# A nanobody against a GCN5-related N-acetyltransferase

The target, a GCN5-related N-acetyltransferase from Caballeronia arvi: MNLRPAEPGDLHAIRDLVAQRGLPTSDLQSNLMEGFLVAVNDAEEVVGCVGVQRFGKSALVRSLAVSPSNEKLGLGRLLLLTLEKSCFAQGVCELWLLTMNAAGFFTAAGYAPTDKDAAPAALQFTEQFASICPASARCLMKRLGPS

The starting nanobody, numbered sequentially along its chain: QVQLVESGGGLVQAGGSLRLSCAASGRGYVIVAMGWFRQAPGKEREIVGAIIWRSGATYYADSVRGRVTISRDYAQNTVYLQMNSLKPEDTAVYYCAANAYRRGTPRGQRPYRVYWGQGTQVTVSS

The two are predicted to dock like this:
Amino acid sequence: MNLRPAEPGDLHAIRDLVAQRGLPTSDLQSNLMEGFLVAVNDAEEVVGCVGVQRFGKSALVRSLAVSPSNEKLGLGRLLLLTLEKSCFAQGVCELWLLTMNAAGFFTAAGYAPTDKDAAPAALQFTEQFASICPASARCLMKRLGPS
Amino acid sequence: QVQLVESGGGLVQAGGSLRLSCAASGRGYVIVAMGWFRQAPGKEREIVGAIIWRSGATYYADSVRGRVTISRDYAQNTVYLQMNSLKPEDTAVYYCAANAYRRGTPRGQRPYRVYWGQGTQVTVSS
Repeated sequence: MNLRPAEPGDLHAIRDLVAQRGLPTSDLQSNLMEGFLVAVNDAEEVVGCVGVQRFGKSALVRSLAVSPSNEKLGLGRLLLLTLEKSCFAQGVCELWLLTMNAAGFFTAAGYAPTDKDAAPAALQFTEQFASICPASARCLMKRLGPS
Repeated sequence: QVQLVESGGGLVQAGGSLRLSCAASGRGYVIVAMGWFRQAPGKEREIVGAIIWRSGATYYADSVRGRVTISRDYAQNTVYLQMNSLKPEDTAVYYCAANAYRRGTPRGQRPYRVYWGQGTQVTVSS
């Protein structure tokens, strides 16, 4: 199991995995791959992913998905932790996300509920904040620091 | 629906300044944020900057490197983009955008939507 930055050739595999997990894919295009991290097995199949869109010191975490056969193995937590460390090294101070049914997972990872309207101005115009996620999606935020 | 009317675009020489404005109208909506985007020929549309409507907190893209200021007139529902030290690379169609939801919608049921203006051409000659 290896974690690596996504490559342009991973787009279709990422879209398939994200859709398999019931997450939005309509805004997943090649220009977003720069912010994606993938987990690949020994057969070079993508079995997990997570993405980020950076806006200065704030960023939007999105599309965290793990194949059903890799659930319960801590892969989702490993992907998220790896992404957070990378974001912090790049100067990101806070991570934001929207989730329908994984609030417990993110809360355990240190994310706290927050008002969607309180998110930084740039995030208000992302496809996730503006249109793709249902109105009932929960908004969570984590402040990053040295650890 | 929210309607956005842009003005202030035009032709300007490199090193010059230009101020865009965008008036928002529409009954029954609450504006959360307004922003400015641009699209140069052959490029994807990109954010220039944005402002949270109620607080006035701003964001600016790195590509404009302290050369722009977003402000708002809260009472007139108008957002402004002041652009200084303009470069030929700033040539683009500039779009106003508003993120809004229908008034009276409970917090967990707000269907946010981005509304777009028609765009205004800014051309910077060298």

Every structure and every effect on binding here is computed, not measured.

## CDR3 and the target's Gln124 and Ser136

Let's talk about G108L, in the binder's CDR3, where Gly108 makes a backbone-to-backbone hydrogen bond with the target's Ser136. The prediction is that binding hardly changes, so we keep the starting design as the running best. Leucine only grazes Ala135 and Ser136, and the lost bond seems to matter little.

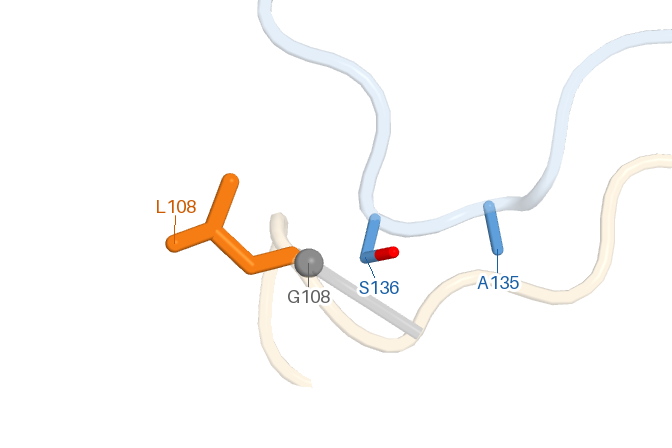
G108L beside the target's Ala135 and Ser136, with the old side chain gray, the new one orange and target residues blue. Only one of the repeated predictions is pictured each time, with dashes for its possible hydrogen bonds; the text counts only contacts that most of the models share.

Next we pair N99H with G108N. The binder's Asn99 hydrogen-bonds to the side chain and backbone of the target's Gln124 and rests on Phe125, while Gly108 bonds to Ser136. Predicted effect on affinity: beneficial, and this becomes the running best. Both positions keep their bonds, His99 adds packing against Gln124 and Ala130, and Asn108 leans on Ser136. Extra contact with the bonds intact may explain the gain, though we can't credit either mutation separately.

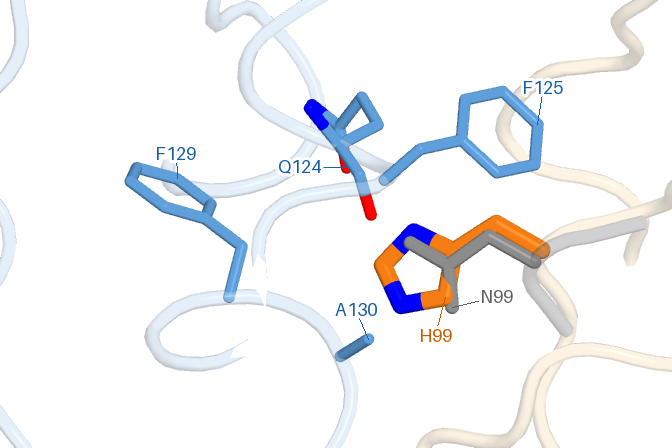
N99H with the target's Gln124, Phe125, Phe129 and Ala130.

Now take R110K with V114I. The binder's Arg110 forms a salt bridge with the target's Asp117, and Val114 sits against Phe125 and Ala130. This variant is expected to bind less tightly than the running best, so we drop it. Isoleucine keeps valine's contacts, but the shorter lysine finds no steady partner, and the binder's Tyr112 shifts its packing from Asp117 to Ala130. The loosening around Asp117 may be the cause.

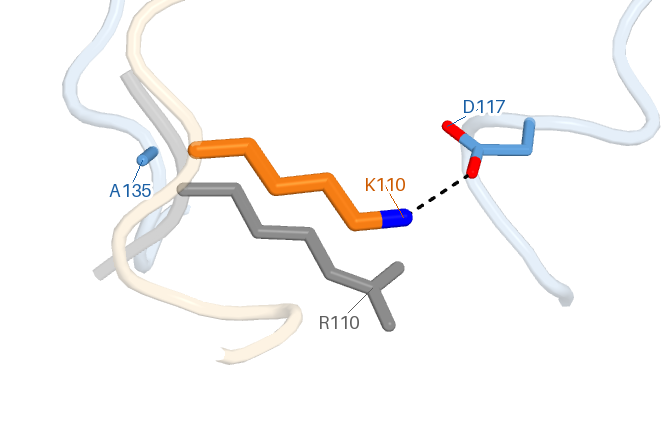
R110K with the target's Asp117 and Ala135.

R113K changes a binder arginine that just brushes the target's Ala130. It is predicted to be neutral, and we leave it behind. Lysine keeps the charge and the same faint contact.

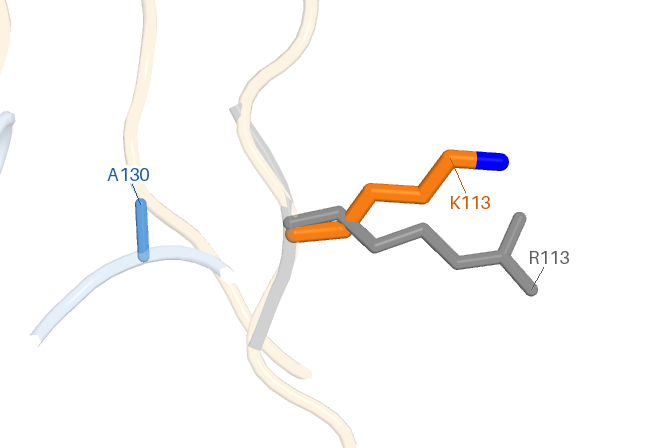
R113K near the target's Ala130.

Let's turn to A98G, where the binder's alanine only skims the target's Phe125. Predicted binding stays about the same, and the running best stands. Glycine skims that ring too, so the methyl group probably contributes little.

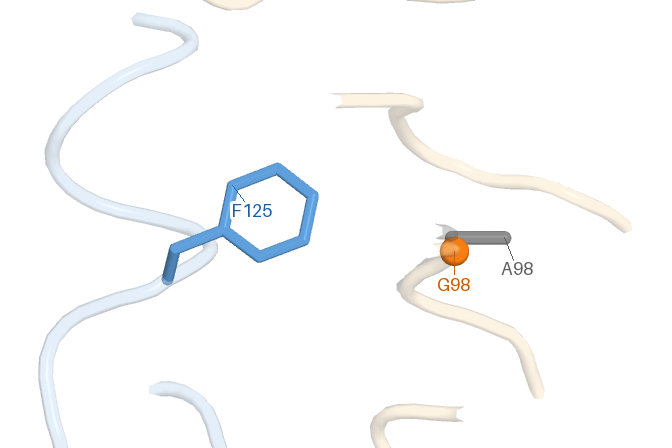
A98G near the target's Phe125.

The next step combines R107H and Y112V. At this point the binder's Arg107 grazes the target's Asp115 and Ala135, while Tyr112 lies against Lys116 and Asp117 and hydrogen-bonds to the latter. Expected effect on affinity: detrimental, so we keep neither. His107 settles on Asp115, and Val112 contacts Phe129 and Ala130 instead of the charged pair. The binder's Val32 and His99 also lose packing on Gln124, and His99 loses its bond to that backbone, which may be the real cost.

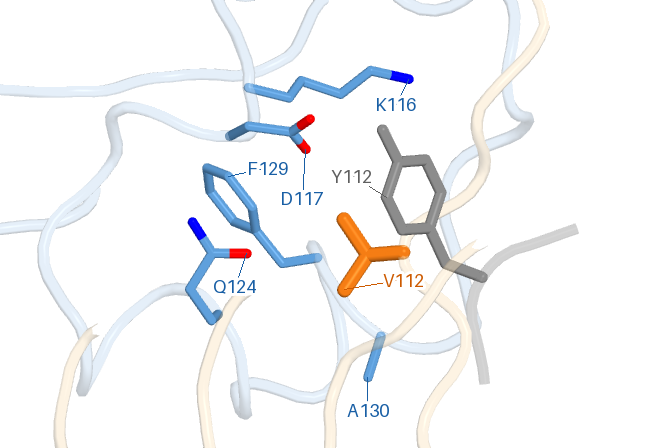
Y112V with the target's Lys116, Asp117, Gln124, Phe129 and Ala130.

With H99I, we replace the histidine that bonds to the target's Gln124 and packs there and against Phe125 and Ala130. The variant is predicted to bind less tightly than the running best, and we discard it. Isoleucine still touches Gln124 and Phe125, but its side chain cannot hydrogen-bond, and the binder's Val32, Asn108 and Val114 lose contacts too. This position apparently needs a polar group.

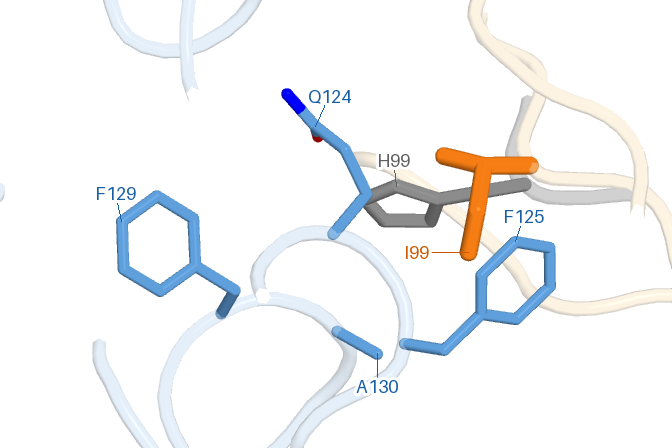
H99I with the target's Gln124, Phe125, Phe129 and Ala130.

## CDR2, CDR3 and the stretch from Lys116 to Ala121

In CDR2 we try I51S with I52A. The binder's Ile51 is at the edge of the target's Ala121, while Ile52 presses on Ala121 and Gln124. The pair is predicted to be neutral and isn't kept. Both smaller residues only brush Ala121, but the binder's Ala33 now packs there, perhaps compensating.

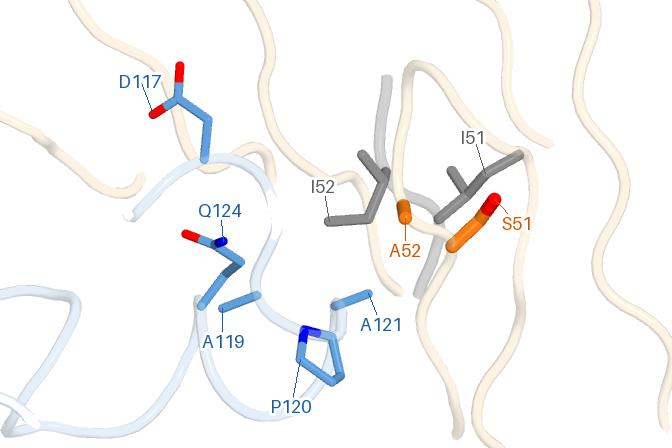
I52A and I51S with the target's Asp117, Ala119, Pro120, Ala121 and Gln124.

Let's look at Y112R, which replaces the tyrosine resting on the target's Lys116 and bonded to Asp117. Computed binding is much the same, so tyrosine stays. Arginine keeps the Lys116 contact and forms a salt bridge with Asp117, but the binder's Arg110 loses its own bridge there. We seem to have traded one for the other.

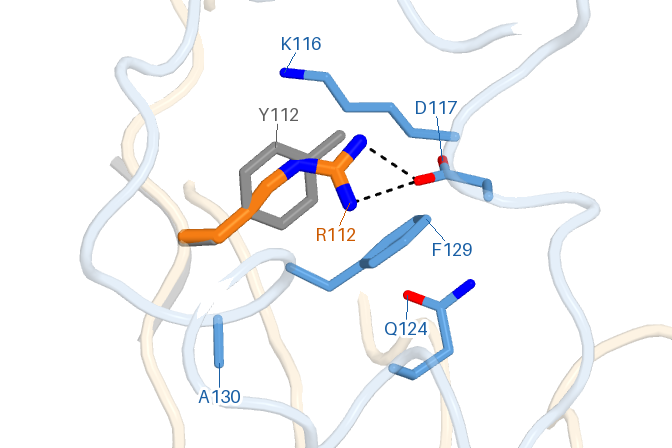
Y112R with the target's Lys116, Asp117, Gln124, Phe129 and Ala130.

Now we combine I52G and A98P. The binder's Ile52 packs against the target's Ala121 and Gln124, and Ala98 skims Phe125. Predicted effect on affinity: detrimental, and we drop both. Glycine barely reaches Ala121, and proline still skims Phe125. Although the binder's Ala33 and Arg107 gain contacts, Ala97 comes off Phe125 and Asn108 loses its bond to Ser136. Proline may distort the base of CDR3, or glycine may loosen CDR2.

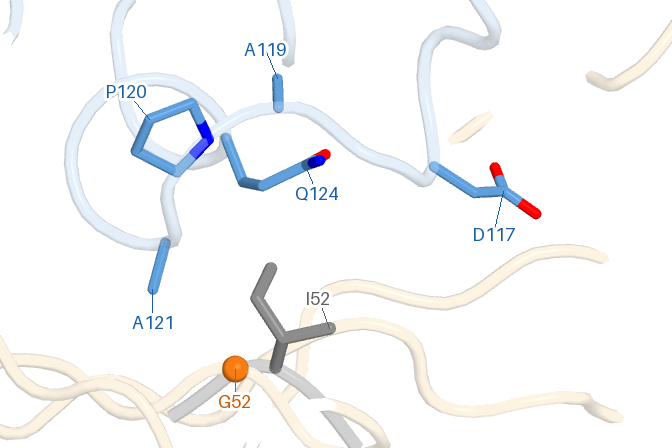
I52G with the target's Asp117, Ala119, Pro120, Ala121 and Gln124.

I52N changes only that isoleucine against the target's Ala121 and Gln124. This variant is expected to bind more tightly than the running best, and takes its place. Asparagine hydrogen-bonds to the backbone of Asp117 and Ala119, while the binder's Ala33 picks up Ala121. A short amide likely suits this exposed backbone, which isoleucine's side chain cannot bond to.

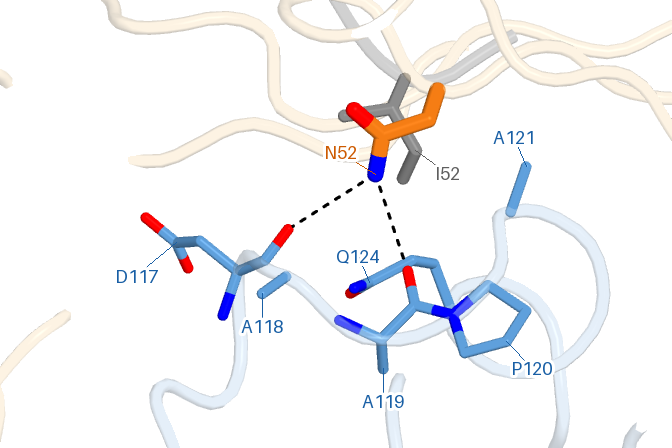
I52N with the target's Asp117, Ala118, Ala119, Pro120, Ala121 and Gln124.

Next come I51L and Y112P. The binder's Ile51 grazes the target's Ala121, and Tyr112 holds Lys116 and Asp117. Together they are predicted to be neutral, and we keep neither. Leucine also grazes Ala121, and proline rests on Ala130. The binder's Arg107 switches its salt bridge from Asp115 to Asp117, coming near Lys116, and may be covering for the missing tyrosine.

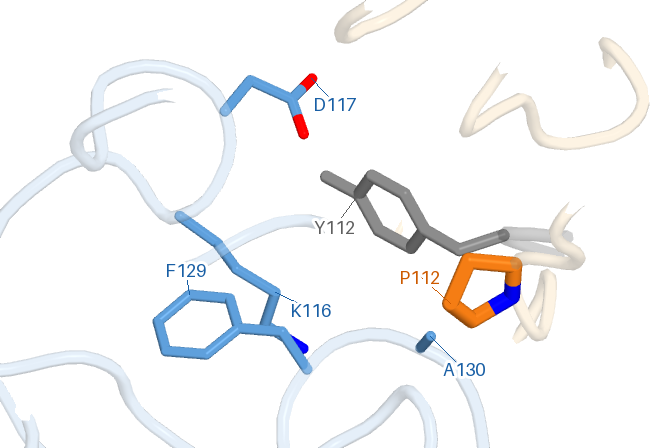
Y112P with the target's Lys116, Asp117, Phe129 and Ala130.

## Around the target's Gln124 and Phe125

Let's consider H99N with R107P. The binder's His99 bonds to the target's Gln124 and packs against it and Phe125, while Arg107 now bridges to Asp115. Predicted binding barely moves, so the running best stands. Asparagine preserves the hydrogen bonds and the Phe125 contact, and proline has no steady partner. Either polar residue seems to serve at 99, and the Asp115 bridge looks dispensable.

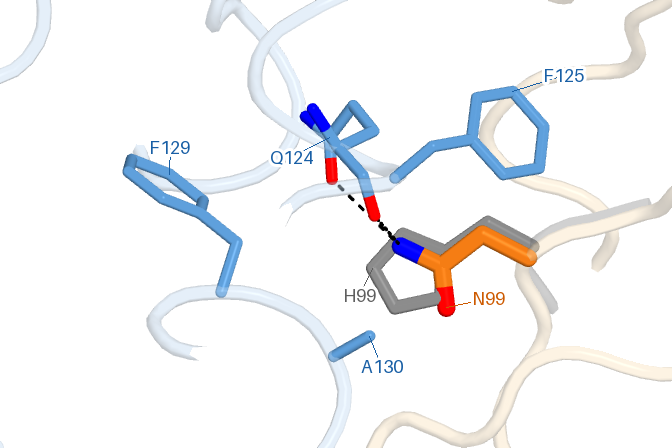
H99N with the target's Gln124, Phe125, Phe129 and Ala130.

Then we have A33S with N52Y. Ala33, in the binder's CDR1, nestles against the target's Ala121, Gln124 and Phe125, and Asn52 bonds to the backbone of Asp117 and Ala119. Expected effect on affinity: strongly detrimental, and we discard the pair. Serine bonds to Gln124, while tyrosine bonds to the backbone of Ala118 and Ala119 and lies on Pro120. The binder's Val114 gains Ala130, but Val32 loses Gln124 and Tyr101 loses a hydrogen bond to Asp117. Crowding by the ring or a hydroxyl in a snug spot could be responsible, though the contacts don't explain so large a drop.

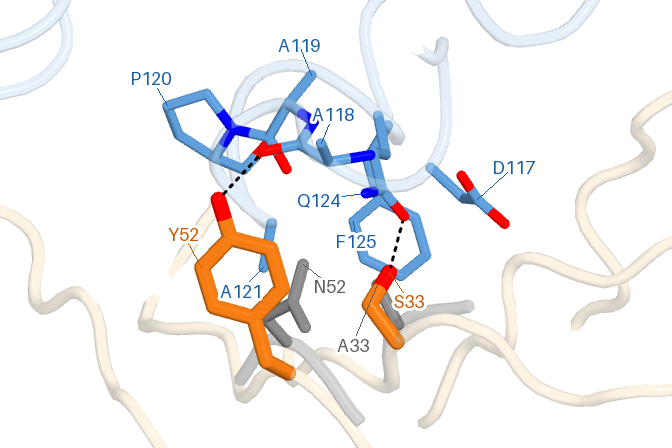
N52Y and A33S with the target's Asp117, Ala118, Ala119, Pro120, Ala121, Gln124 and Phe125.

## CDR3 and the target's loops

Here we join P111N to Y112R. The binder's Pro111 has no steady target contact, and Tyr112 lies on Lys116 and bonds to Asp117. This variant is predicted to bind more tightly than the running best, so we carry both forward. Asn111 brushes Ala135, and Arg112 bridges to Asp117 while packing against Lys116 despite their like charges. The binder's His99 loses its bond to the Gln124 side chain. Y112R alone was neutral in an earlier background, so removing proline may help the loop place the arginine, though Asn52 is also new since then.

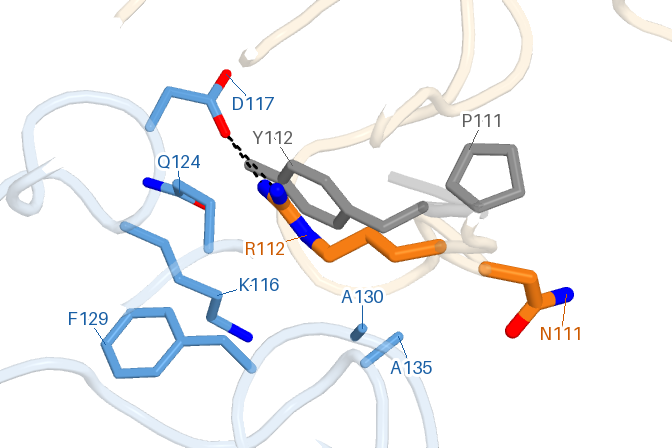
Y112R and P111N with the target's Lys116, Asp117, Gln124, Phe129, Ala130 and Ala135.

Now take T105A with N108G. The binder's Thr105 makes no lasting contact, and Asn108 leans on the target's Ser136. The pair is predicted to be neutral and isn't adopted. Alanine also stays clear, and glycine grazes Ala135 and Ser136, suggesting that packing here adds little.

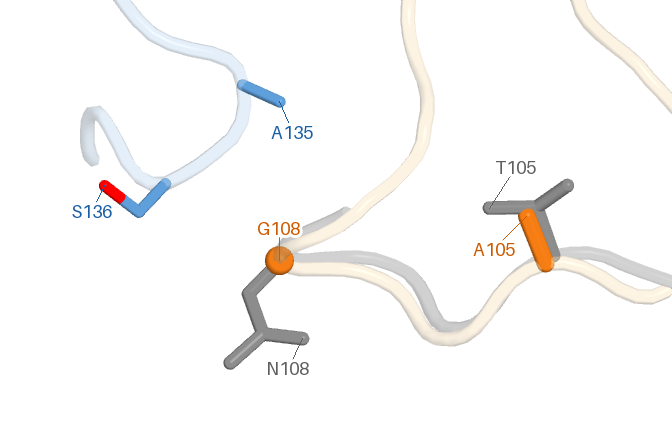
N108G and T105A with the target's Ala135 and Ser136.

Let's talk about T105A with R107P. The binder's Thr105 is free of the target, and Arg107 bridges to Asp115. Binding is expected to stay about level, and the running best is unchanged. Alanine remains free, proline brushes Ala135, and the binder's Tyr101 gains packing on Asp117. Again the Asp115 bridge appears expendable.

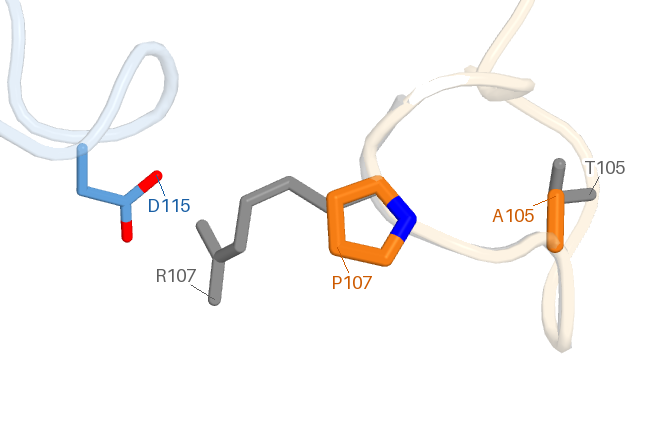
R107P and T105A with the target's Asp115.

## What this target wants from a binder

The best design carries I52N, N99H, G108N, P111N and Y112R. It is predicted to bind far better than the start, with a confidently modelled interface.

Its sequence: QVQLVESGGGLVQAGGSLRLSCAASGRGYVIVAMGWFRQAPGKEREIVGAINWRSGATYYADSVRGRVTISRDYAQNTVYLQMNSLKPEDTAVYYCAAHAYRRGTPRNQRNRRVYWGQGTQVTVSS

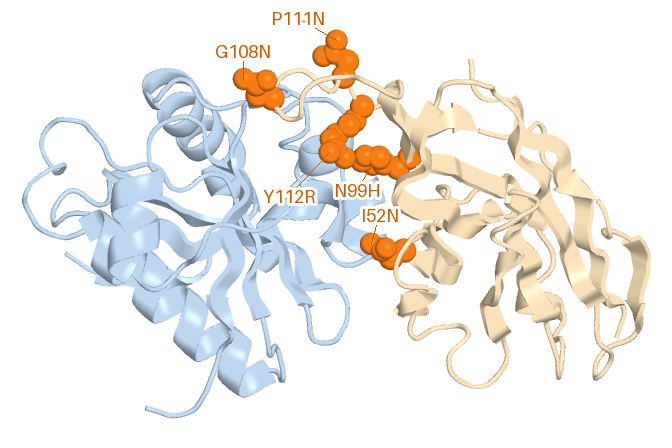
The whole final complex, with the target pale blue, the binder pale orange and side chains that differ from the start as orange spheres.

The predictions favor a nonpolar cradle for the target's helical Ala121, Ala122 and Phe125. The binder's Ala33, Phe37, Ile47, Ala50, Tyr59, Ala97 and Val114 supply it, although most were never varied.

Around that cradle, they favor well-placed polar groups. That means a short amide at binder position 52 for the backbone of Asp117 and Ala119, and histidine or asparagine at 99 for Gln124. They also favor a partner for Asp117, here Tyr101 and Arg112, the latter alongside Asn111. Positions 51, 105, 107, 108 and 113 look more forgiving.

The predictions argue against a purely hydrophobic side chain at 99, and most strongly against Ser33 with Tyr52. They also disfavor Gly52 with Pro98, Lys110 with Ile114, and His107 with Val112. Each of these loosens neighbouring contacts, so a new contact is best judged together with what it displaces.